# Binder replacements against FlgN

The target was flagella synthesis protein FlgN from Oceanospirillales.

Target sequence: MTQLPPLEHINALTTQGIAFLDTLNSLLDQEYEALQQRNIEQLQELVEQKTEALQQLEENNQVRNQLFISAGITPDKAGLQAFQAELDEADAKTFSTLWNQLEKVLLQVNDKNKRNELIITRNSRNLEQLLSILRGQNQKNTLYDQSGEKGNYSAQNSLGKA

Starting binder and first template: SLREFAESLLWSMYLEDLIEKYLRRKEEGDKDVTEEQEEEFEKVAEEFADVLEKLFDENYYRIGKFN

Structure prediction before any mutation:
Amino acid sequence: MTQLPPLEHINALTTQGIAFLDTLNSLLDQEYEALQQRNIEQLQELVEQKTEALQQLEENNQVRNQLFISAGITPDKAGLQAFQAELDEADAKTFSTLWNQLEKVLLQVNDKNKRNELIITRNSRNLEQLLSILRGQNQKNTLYDQSGEKGNYSAQNSLGKA
Amino acid sequence: SLREFAESLLWSMYLEDLIEKYLRRKEEGDKDVTEEQEEEFEKVAEEFADVLEKLFDENYYRIGKFN
Repeated sequence: MTQLPPLEHINALTTQGIAFLDTLNSLLDQEYEALQQRNIEQLQELVEQKTEALQQLEENNQVRNQLFISAGITPDKAGLQAFQAELDEADAKTFSTLWNQLEKVLLQVNDKNKRNELIITRNSRNLEQLLSILRGQNQKNTLYDQSGEKGNYSAQNSLGKA
Repeated sequence: SLREFAESLLWSMYLEDLIEKYLRRKEEGDKDVTEEQEEEFEKVAEEFADVLEKLFDENYYRIGKFN
């Protein structure tokens, strides 16, 4: 039969997850500022800092989910409701307080992530267009240099010069 | 340096405005931009695009999947 996971361990992991999400919130604010300022060096540093924070959060989430799974509880909304229903009133209040804090900070992370994603996507599309034009201009300039040995031949050379 | 020039140009303009102004200057035959400046600007733009792609991957594929 299913046994309840160790509540003290679940609550400690939830508290730790809140702290990792707070770190990610701060990194997403720094990312927003660096995107506004086009601070490429800071953005490169943020890639590494976000990667580390995400690894810590992923590990925290995996350990917490494994505790539920080991107790036969699917770590989804229905499973967590069933878990809470098995707790004393005091323990249920403690768990739900921490879980609500986790959900609140996760929503903040998701909101900031969507804000930054829109900026990133728009800038990436504009940069791809700029780079395509620059690469086309560089290819045209290269052909002109090769074909301009005795003069400008670009009108006729556009038809088949290699 | 050419690097500092390219970064300063990218910093001084909004990205959408940068594309439009650059296209207009090249089409009108602006003589103020050298090939070396163009190449460094392309290099810096590539670095910016690369970091944006890495950030998008983290934001979309990793953060967007947490419950």

All structures and binding effects described here were predicted by computation, and none was measured.

## Step 1: p.Leu55Asn and p.Phe56Arg

In binder helix 3, Leu55 lay against target Leu43 and Val47, and Phe56 against target Glu117. The pair seemed to hurt predicted binding and was dropped. The variant could not be placed reliably on the target, perhaps because polar asparagine suited the hydrophobic patch poorly.

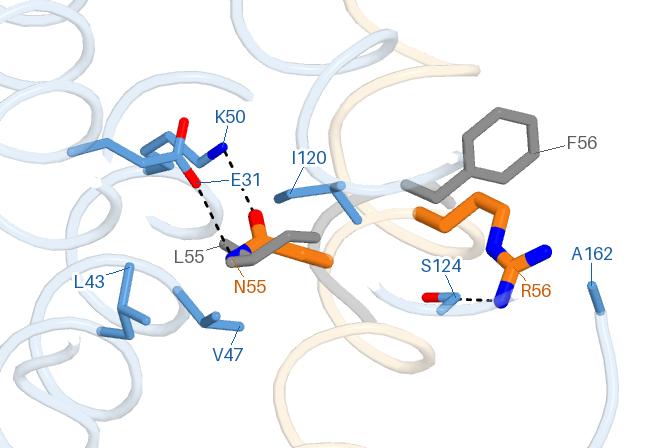
Replacements p.Leu55Asn and p.Phe56Arg near target Leu43, Val47 and Ile120, with old side chains gray, new ones orange and target residues blue. In every panel, a dashed line is a polar contact in that particular model; the text goes by what most predictions agree on, which may be fewer bonds.

## Step 2: p.Leu55His and p.Phe66Leu

Leu55 was replaced again, together with Phe66, a loop residue touching target Leu57 and Glu58. Binding-wise, the variant was predicted to be impaired, and the template stayed. No dependable complex emerged. Histidine may have matched target Leu43 and Val47 less well than leucine.

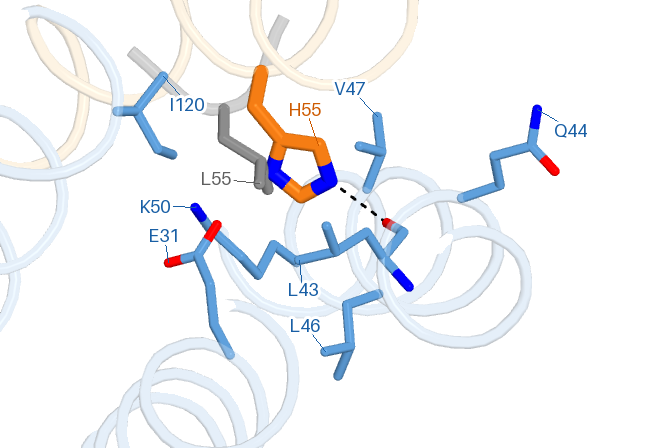
Replacement p.Leu55His near target Leu43, Val47 and Lys50.

## Step 3: p.Glu38Lys and p.Leu52Asn

In helix 3, Glu38 had no consistent partner, while Leu52 rested on target Ile120 and Asn123. With both replacements made, binding was expected to be poorer, and neither was kept. The binder's placement became uncertain, plausibly through loss of nonpolar cover for target Ile120.

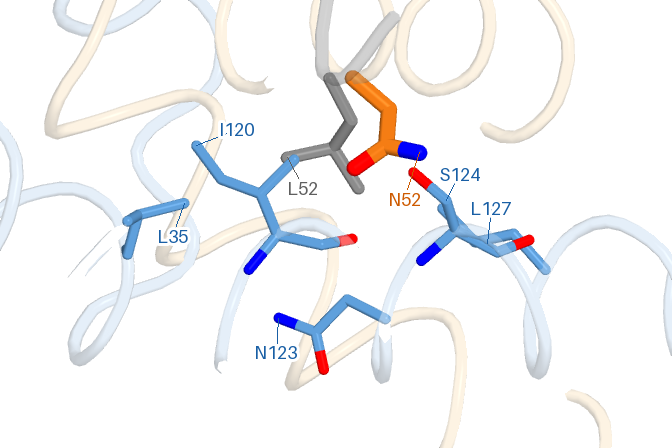
Replacement p.Leu52Asn, overlaid on the template pose, near target Ile120 and Asn123.

## Step 4: p.Glu16Leu and p.Glu46Leu

Glu16 in helix 2 formed a salt bridge with target Arg122. Glu46 in helix 3 formed one with target Arg135 and touched Leu131. Judged against the template, the pair diminished predicted binding and was dropped. No trustworthy contacts were obtained, but leucine's inability to pair with arginine's charge offered a possible reason.

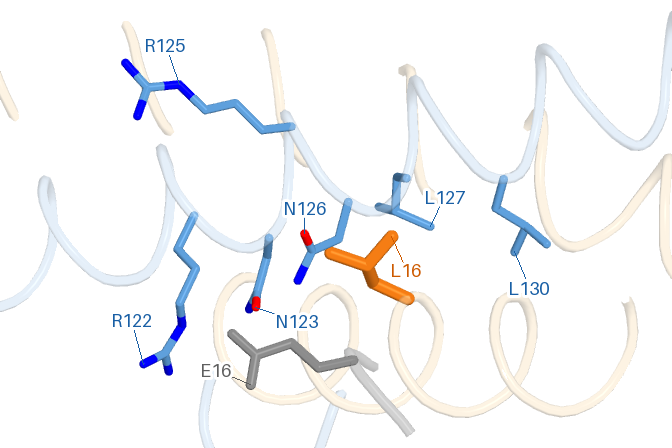
Replacement p.Glu16Leu, overlaid on the template pose, near target Arg122 and Asn126.

## Step 5: p.Glu16Leu and p.Ala45Leu

The same Glu16 replacement was combined with one at Ala45, which grazed target Leu127, Leu130 and Leu131 from helix 3. This appeared to weaken modelled binding, so the template stood. The bound arrangement was unresolved, and the two effects could not be separated.

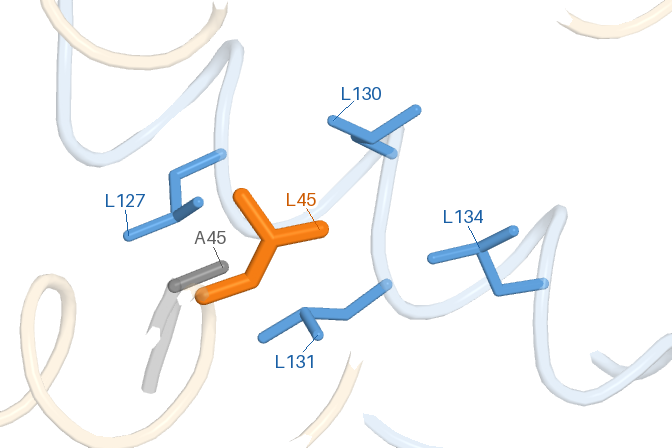
Replacement p.Ala45Leu near target Leu127, Leu130 and Leu131.

## Step 6: p.Glu42Leu and p.Phe48Asp

In helix 3, Glu42 touched target Leu134 and paired with Arg135, while Phe48 sat among target Arg38, Ile40, Leu43 and Leu127. In computed binding, the variant was impaired, and it was discarded. It had no reliable placement. Putting a charge into that largely hydrophobic site was probably costly.

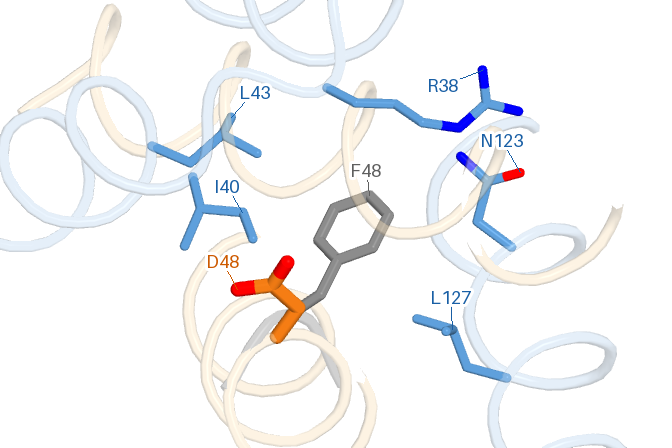
Replacement p.Phe48Asp, overlaid on the template pose, near target Ile40, Leu43 and Leu127.

## Step 7: p.Phe41Tyr and p.Ala45Leu

Phe41, one helical turn from Ala45, covered target Leu130 and Leu134. With both positions changed, binding was predicted to be poorer, and the template remained. No clear complex was available to explain this. The result shared p.Ala45Leu with step 5, but tyrosine's added hydroxyl could also have mattered.

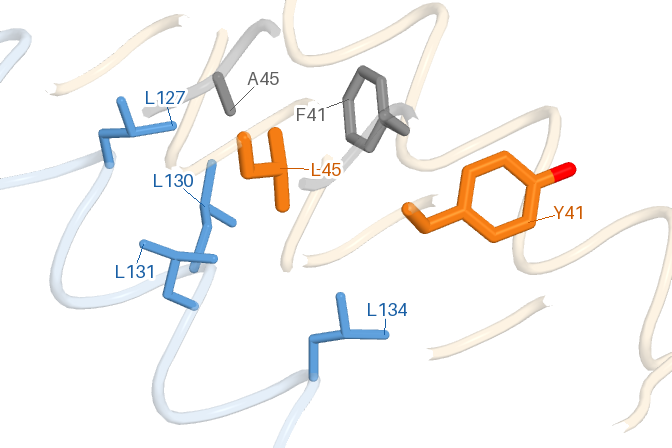
Replacements p.Phe41Tyr and p.Ala45Leu near target Leu130, Leu131 and Leu134.

## Step 8: p.Glu16Trp and p.Leu55Glu

Glu16 paired with target Arg122, and Leu55 met target Leu43 and Val47. Relative to the template, the replacements reduced predicted binding and were dropped. The geometry was again uncertain. Like asparagine and histidine, glutamate may have been too polar for position 55, although none was tested alone.

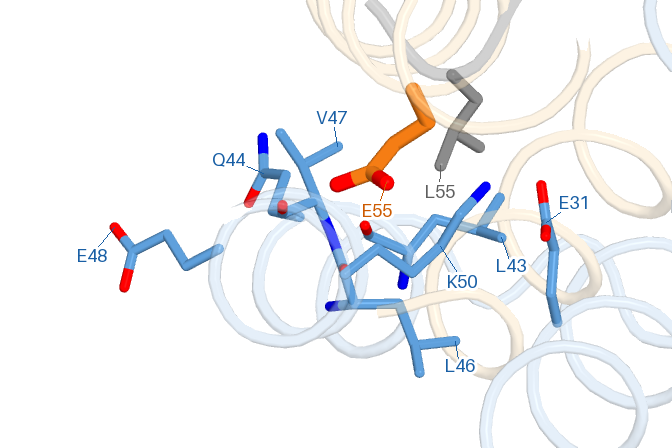
Replacement p.Leu55Glu, overlaid on the template pose, near target Leu43 and Val47.

## Step 9: p.Leu23Lys and p.Phe66Leu

Leu23 in helix 2 touched target Ile133, and Phe66 lay on target Leu57 and Glu58. The pair seemed to help predicted binding greatly, and the variant became the template.

Lys23 still touched Ile133, while Leu66 met target Leu54 and Leu57. Binder Glu16 gained a hydrogen bond to target Asn126, whereas binder Glu58 lost its links to target Val47, Lys50 and Thr51. Leucine may have nested better among the target's leucines, and lysine may have suited a partly exposed site. Neither could be credited alone, though the result cast suspicion on p.Leu55His in step 2.

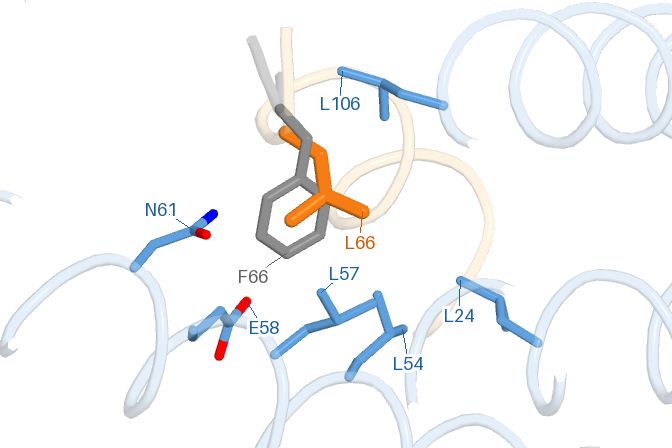
Replacement p.Phe66Leu near target Leu54, Leu57 and Glu58.

## Step 10: p.Lys26Gln and p.Phe56Thr

Lys26 in helix 2 lacked a stable contact, and Phe56 now lay on target Glu117 and Ile120. Binding-wise, the variant was predicted to be about unchanged, and it was not adopted. Gln26 reached target Gln137, while Thr56 only brushed Ile120. Either the ring was dispensable or the gain offset its loss.

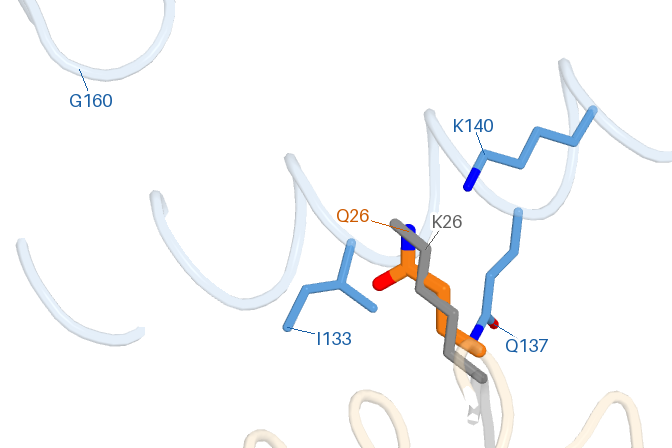
Replacement p.Lys26Gln near target Ile133 and Gln137.

## Step 11: p.Leu18Met and p.Ile63Ala

Leu18 in helix 2 skimmed target Leu130, while Ile63 in helix 3 engaged target Leu24, Leu54 and Asn113. With these replacements, binding was expected to be far poorer, and the template was retained. Met18 settled onto Leu130, but Ala63 kept only a faint contact with Asn113, and the binder shifted. Alanine probably left a hydrophobic hollow unfilled.

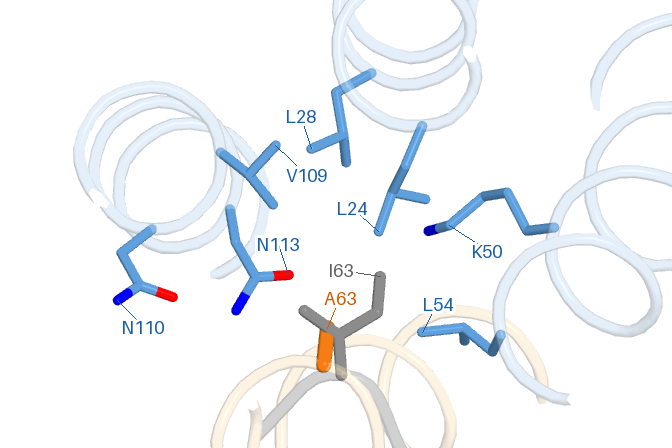
Replacement p.Ile63Ala near target Leu24, Leu54 and Asn113.

## Step 12: p.Leu15Val and p.Phe48Trp

Leu15 in helix 2 contacted target Arg38, Asn123, Asn126 and Leu127, sharing Arg38 and Leu127 with binder Phe48. Judged against the template, the pair sharply diminished modelled binding and was dropped. Val15 retained only Asn126. Trp48 kept phenylalanine's partners, but the binder moved and lost hydrogen bonds to target Arg38 and Asn126. Valine may have been too short, tryptophan too bulky, or both.

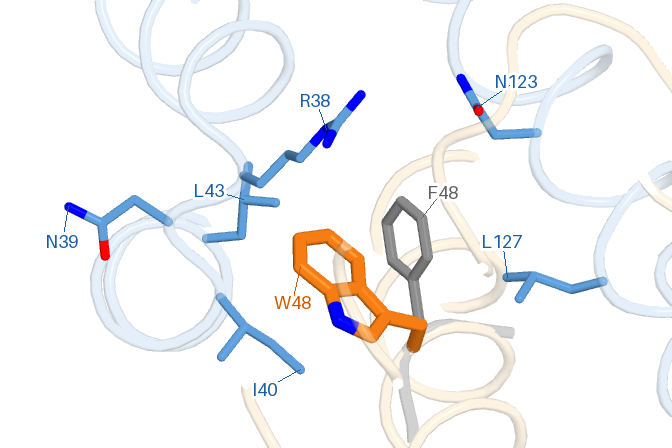
Replacement p.Phe48Trp near target Arg38, Ile40, Leu43 and Leu127.

## Step 13: p.Leu10Ile and p.Arg62Phe

Leu10 in helix 1 made a backbone hydrogen bond to target Arg38. Arg62 in helix 3 touched target Leu54 and formed a salt bridge with target Glu58. The replacements appeared to hurt predicted binding severely, and neither was kept. With no credible bound structure, the cause remained open.

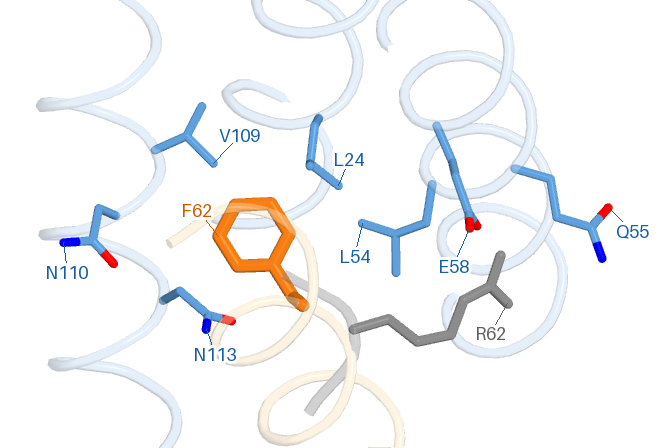
Replacement p.Arg62Phe near target Leu54 and Glu58.

## Step 14: p.Phe41Asp and p.Leu52Ile

Phe41 covered target Leu130 and Leu134, and Leu52 met target Ile120 and Asn123. The variant's computed binding was impaired, so the template stood. Asp41 scarcely reached Leu134, and Ile52 kept only Ile120. Contacts near the binder's N-terminus also rearranged, losing backbone hydrogen bonds to target Arg38. Trading an aromatic ring for a charge beside the leucines likely contributed.

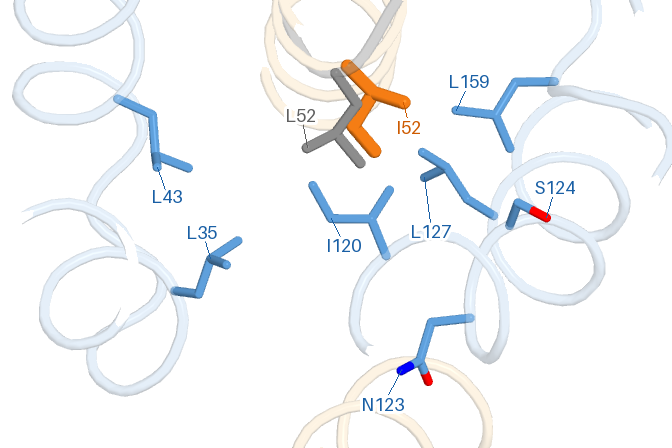
Replacement p.Leu52Ile near target Ile120 and Asn123.

## Step 15: p.Trp11Glu and p.Tyr14Ser

Trp11 in helix 1 leaned on target Gln37, and loop residue Tyr14 grazed target Arg38. With both replaced, binding was expected to be better, and this variant became the template. Glu11 made a backbone hydrogen bond to Arg38, which Ser14 touched only lightly. No salt bridge appeared, so shedding bulky rings may simply have let the backbone settle.

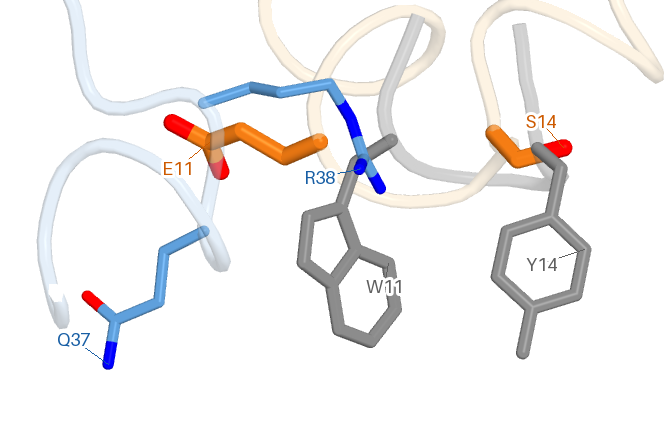
Replacements p.Trp11Glu and p.Tyr14Ser near target Gln37 and Arg38.

## Step 16: p.Glu38Trp and p.Val51Trp

In helix 3, Glu38 brushed target Leu134, and Val51 sat against target Leu43 and Gln44. Compared with the template, the pair gave much weaker predicted binding and was discarded. Trp38 remained marginal. Trp51 met target Gln44 and Val47 but left Leu43, and binder Glu11 lost its bond to Arg38. Tryptophan was plausibly too large for valine's place.

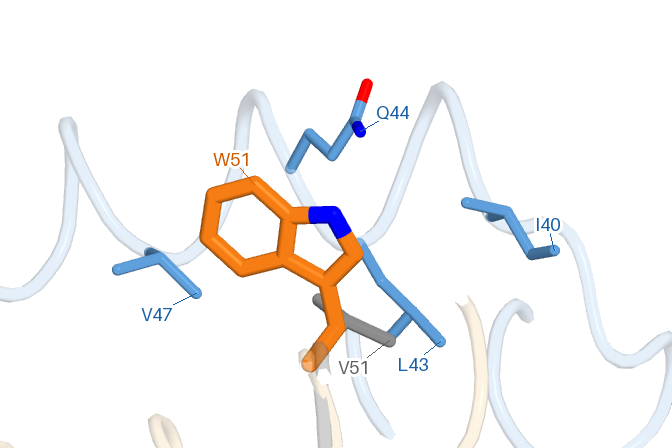
Replacement p.Val51Trp near target Leu43, Gln44 and Val47.

## Step 17: p.Glu11Val and p.Glu38Tyr

Glu11 had its backbone bond to target Arg38, and Glu38 lay just within reach of target Leu134. The pair seemed not to matter for predicted binding and was not carried forward. Val11 lost that bond, while Tyr38 rested on Leu134 and hydrogen-bonded to target Gln137. These effects may have cancelled.

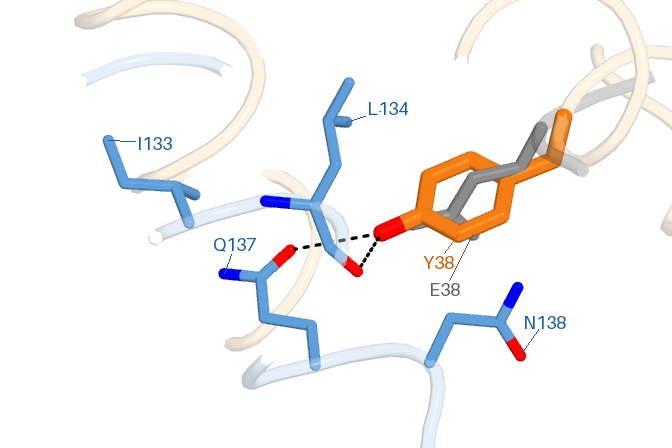
Replacement p.Glu38Tyr near target Leu134 and Gln137.

## Step 18: p.Ala45Ile and p.Arg62Tyr

Ala45 now touched target Leu131, and Arg62 engaged target Leu54 and Glu58. Binding-wise, the variant was modelled as roughly unchanged, leaving the template in place. Ile45 reached target Leu127, Leu130 and Leu131, while Tyr62 kept Leu54 without the salt bridge. Extra packing may have compensated. This suggested that neither bulk at 45 nor a ring at 62 fully explained the earlier losses.

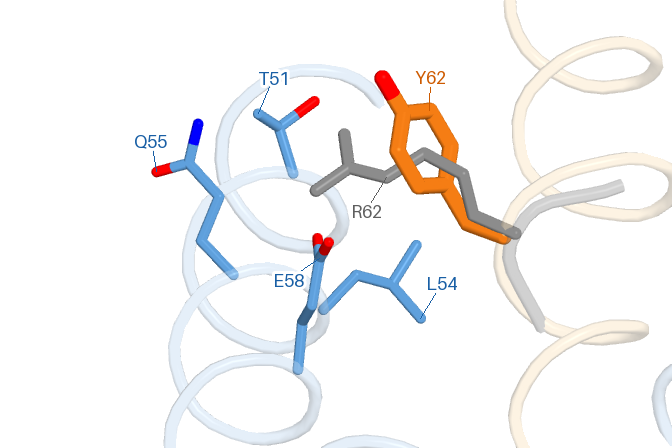
Replacement p.Arg62Tyr near target Leu54 and Glu58.

## Step 19: p.Ile19Tyr and p.Tyr22Phe

In helix 2, Ile19 contacted target Asn126, Gln129 and Leu130, and Tyr22 contacted target Leu134. Judged against the template, the pair improved predicted binding and was kept. Tyr19 lay on target Gln129 and Ile133, the latter no longer touched by binder Lys23. Phe22 retained Leu134 and added a backbone hydrogen bond to target Gln137. Together, the rings may have fitted this target helix more closely.

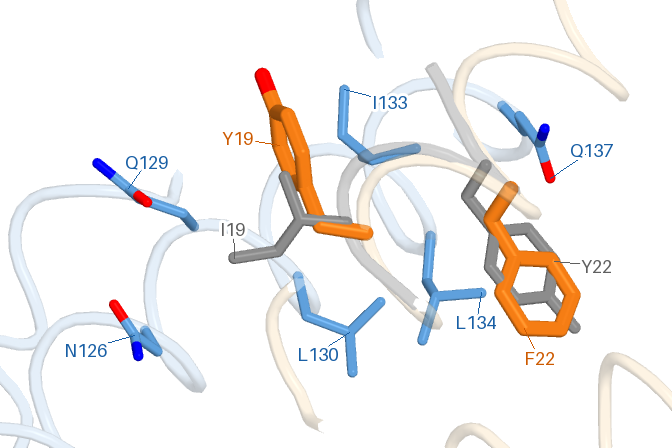
Replacements p.Ile19Tyr and p.Tyr22Phe near target Gln129, Ile133, Leu134 and Gln137.

## Resulting design

The step 19 variant was the best overall, with predicted binding far better than the start's and a confidently modelled interface. It carried p.Trp11Glu, p.Tyr14Ser, p.Ile19Tyr, p.Tyr22Phe, p.Leu23Lys and p.Phe66Leu.

Final sequence: SLREFAESLLESMSLEDLYEKFKRRKEEGDKDVTEEQEEEFEKVAEEFADVLEKLFDENYYRIGKLN

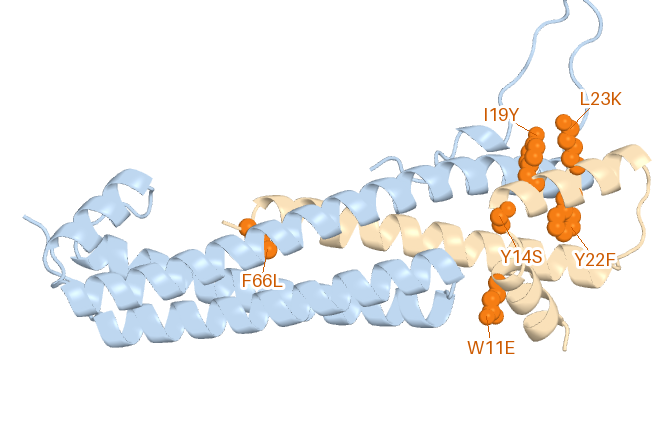
The final complex, with the target pale blue, the binder pale orange and side chains differing from the start as orange spheres.

## What the predictions favored

Because replacements came in pairs, preferences at single positions remained inferences. The predictions favored a closely fitted hydrophobic face on binder helix 3: Phe41 on target Leu130 and Leu134, Phe48, Val51 and Leu55 around target Leu43, Leu52 on target Ile120, and Ile63 on target Leu24 and Leu54. Aliphatic Leu66 extended that face.

In helix 2, they favored leucine at 15, aromatic rings at 19 and 22, and lysine at 23. Smaller polar residues suited positions 11 and 14, near the backbone hydrogen bonds to target Arg38. Glutamates at 16 and 46 supplied polar links to target Asn126 and Arg135, while positions 26, 38, 45, 56 and 62 tolerated some change.

The changes to avoid, on these predictions, were polar or charged side chains at 41, 48, 52 and 55, shorter ones at 15 and 63, and tryptophan at 48 or 51.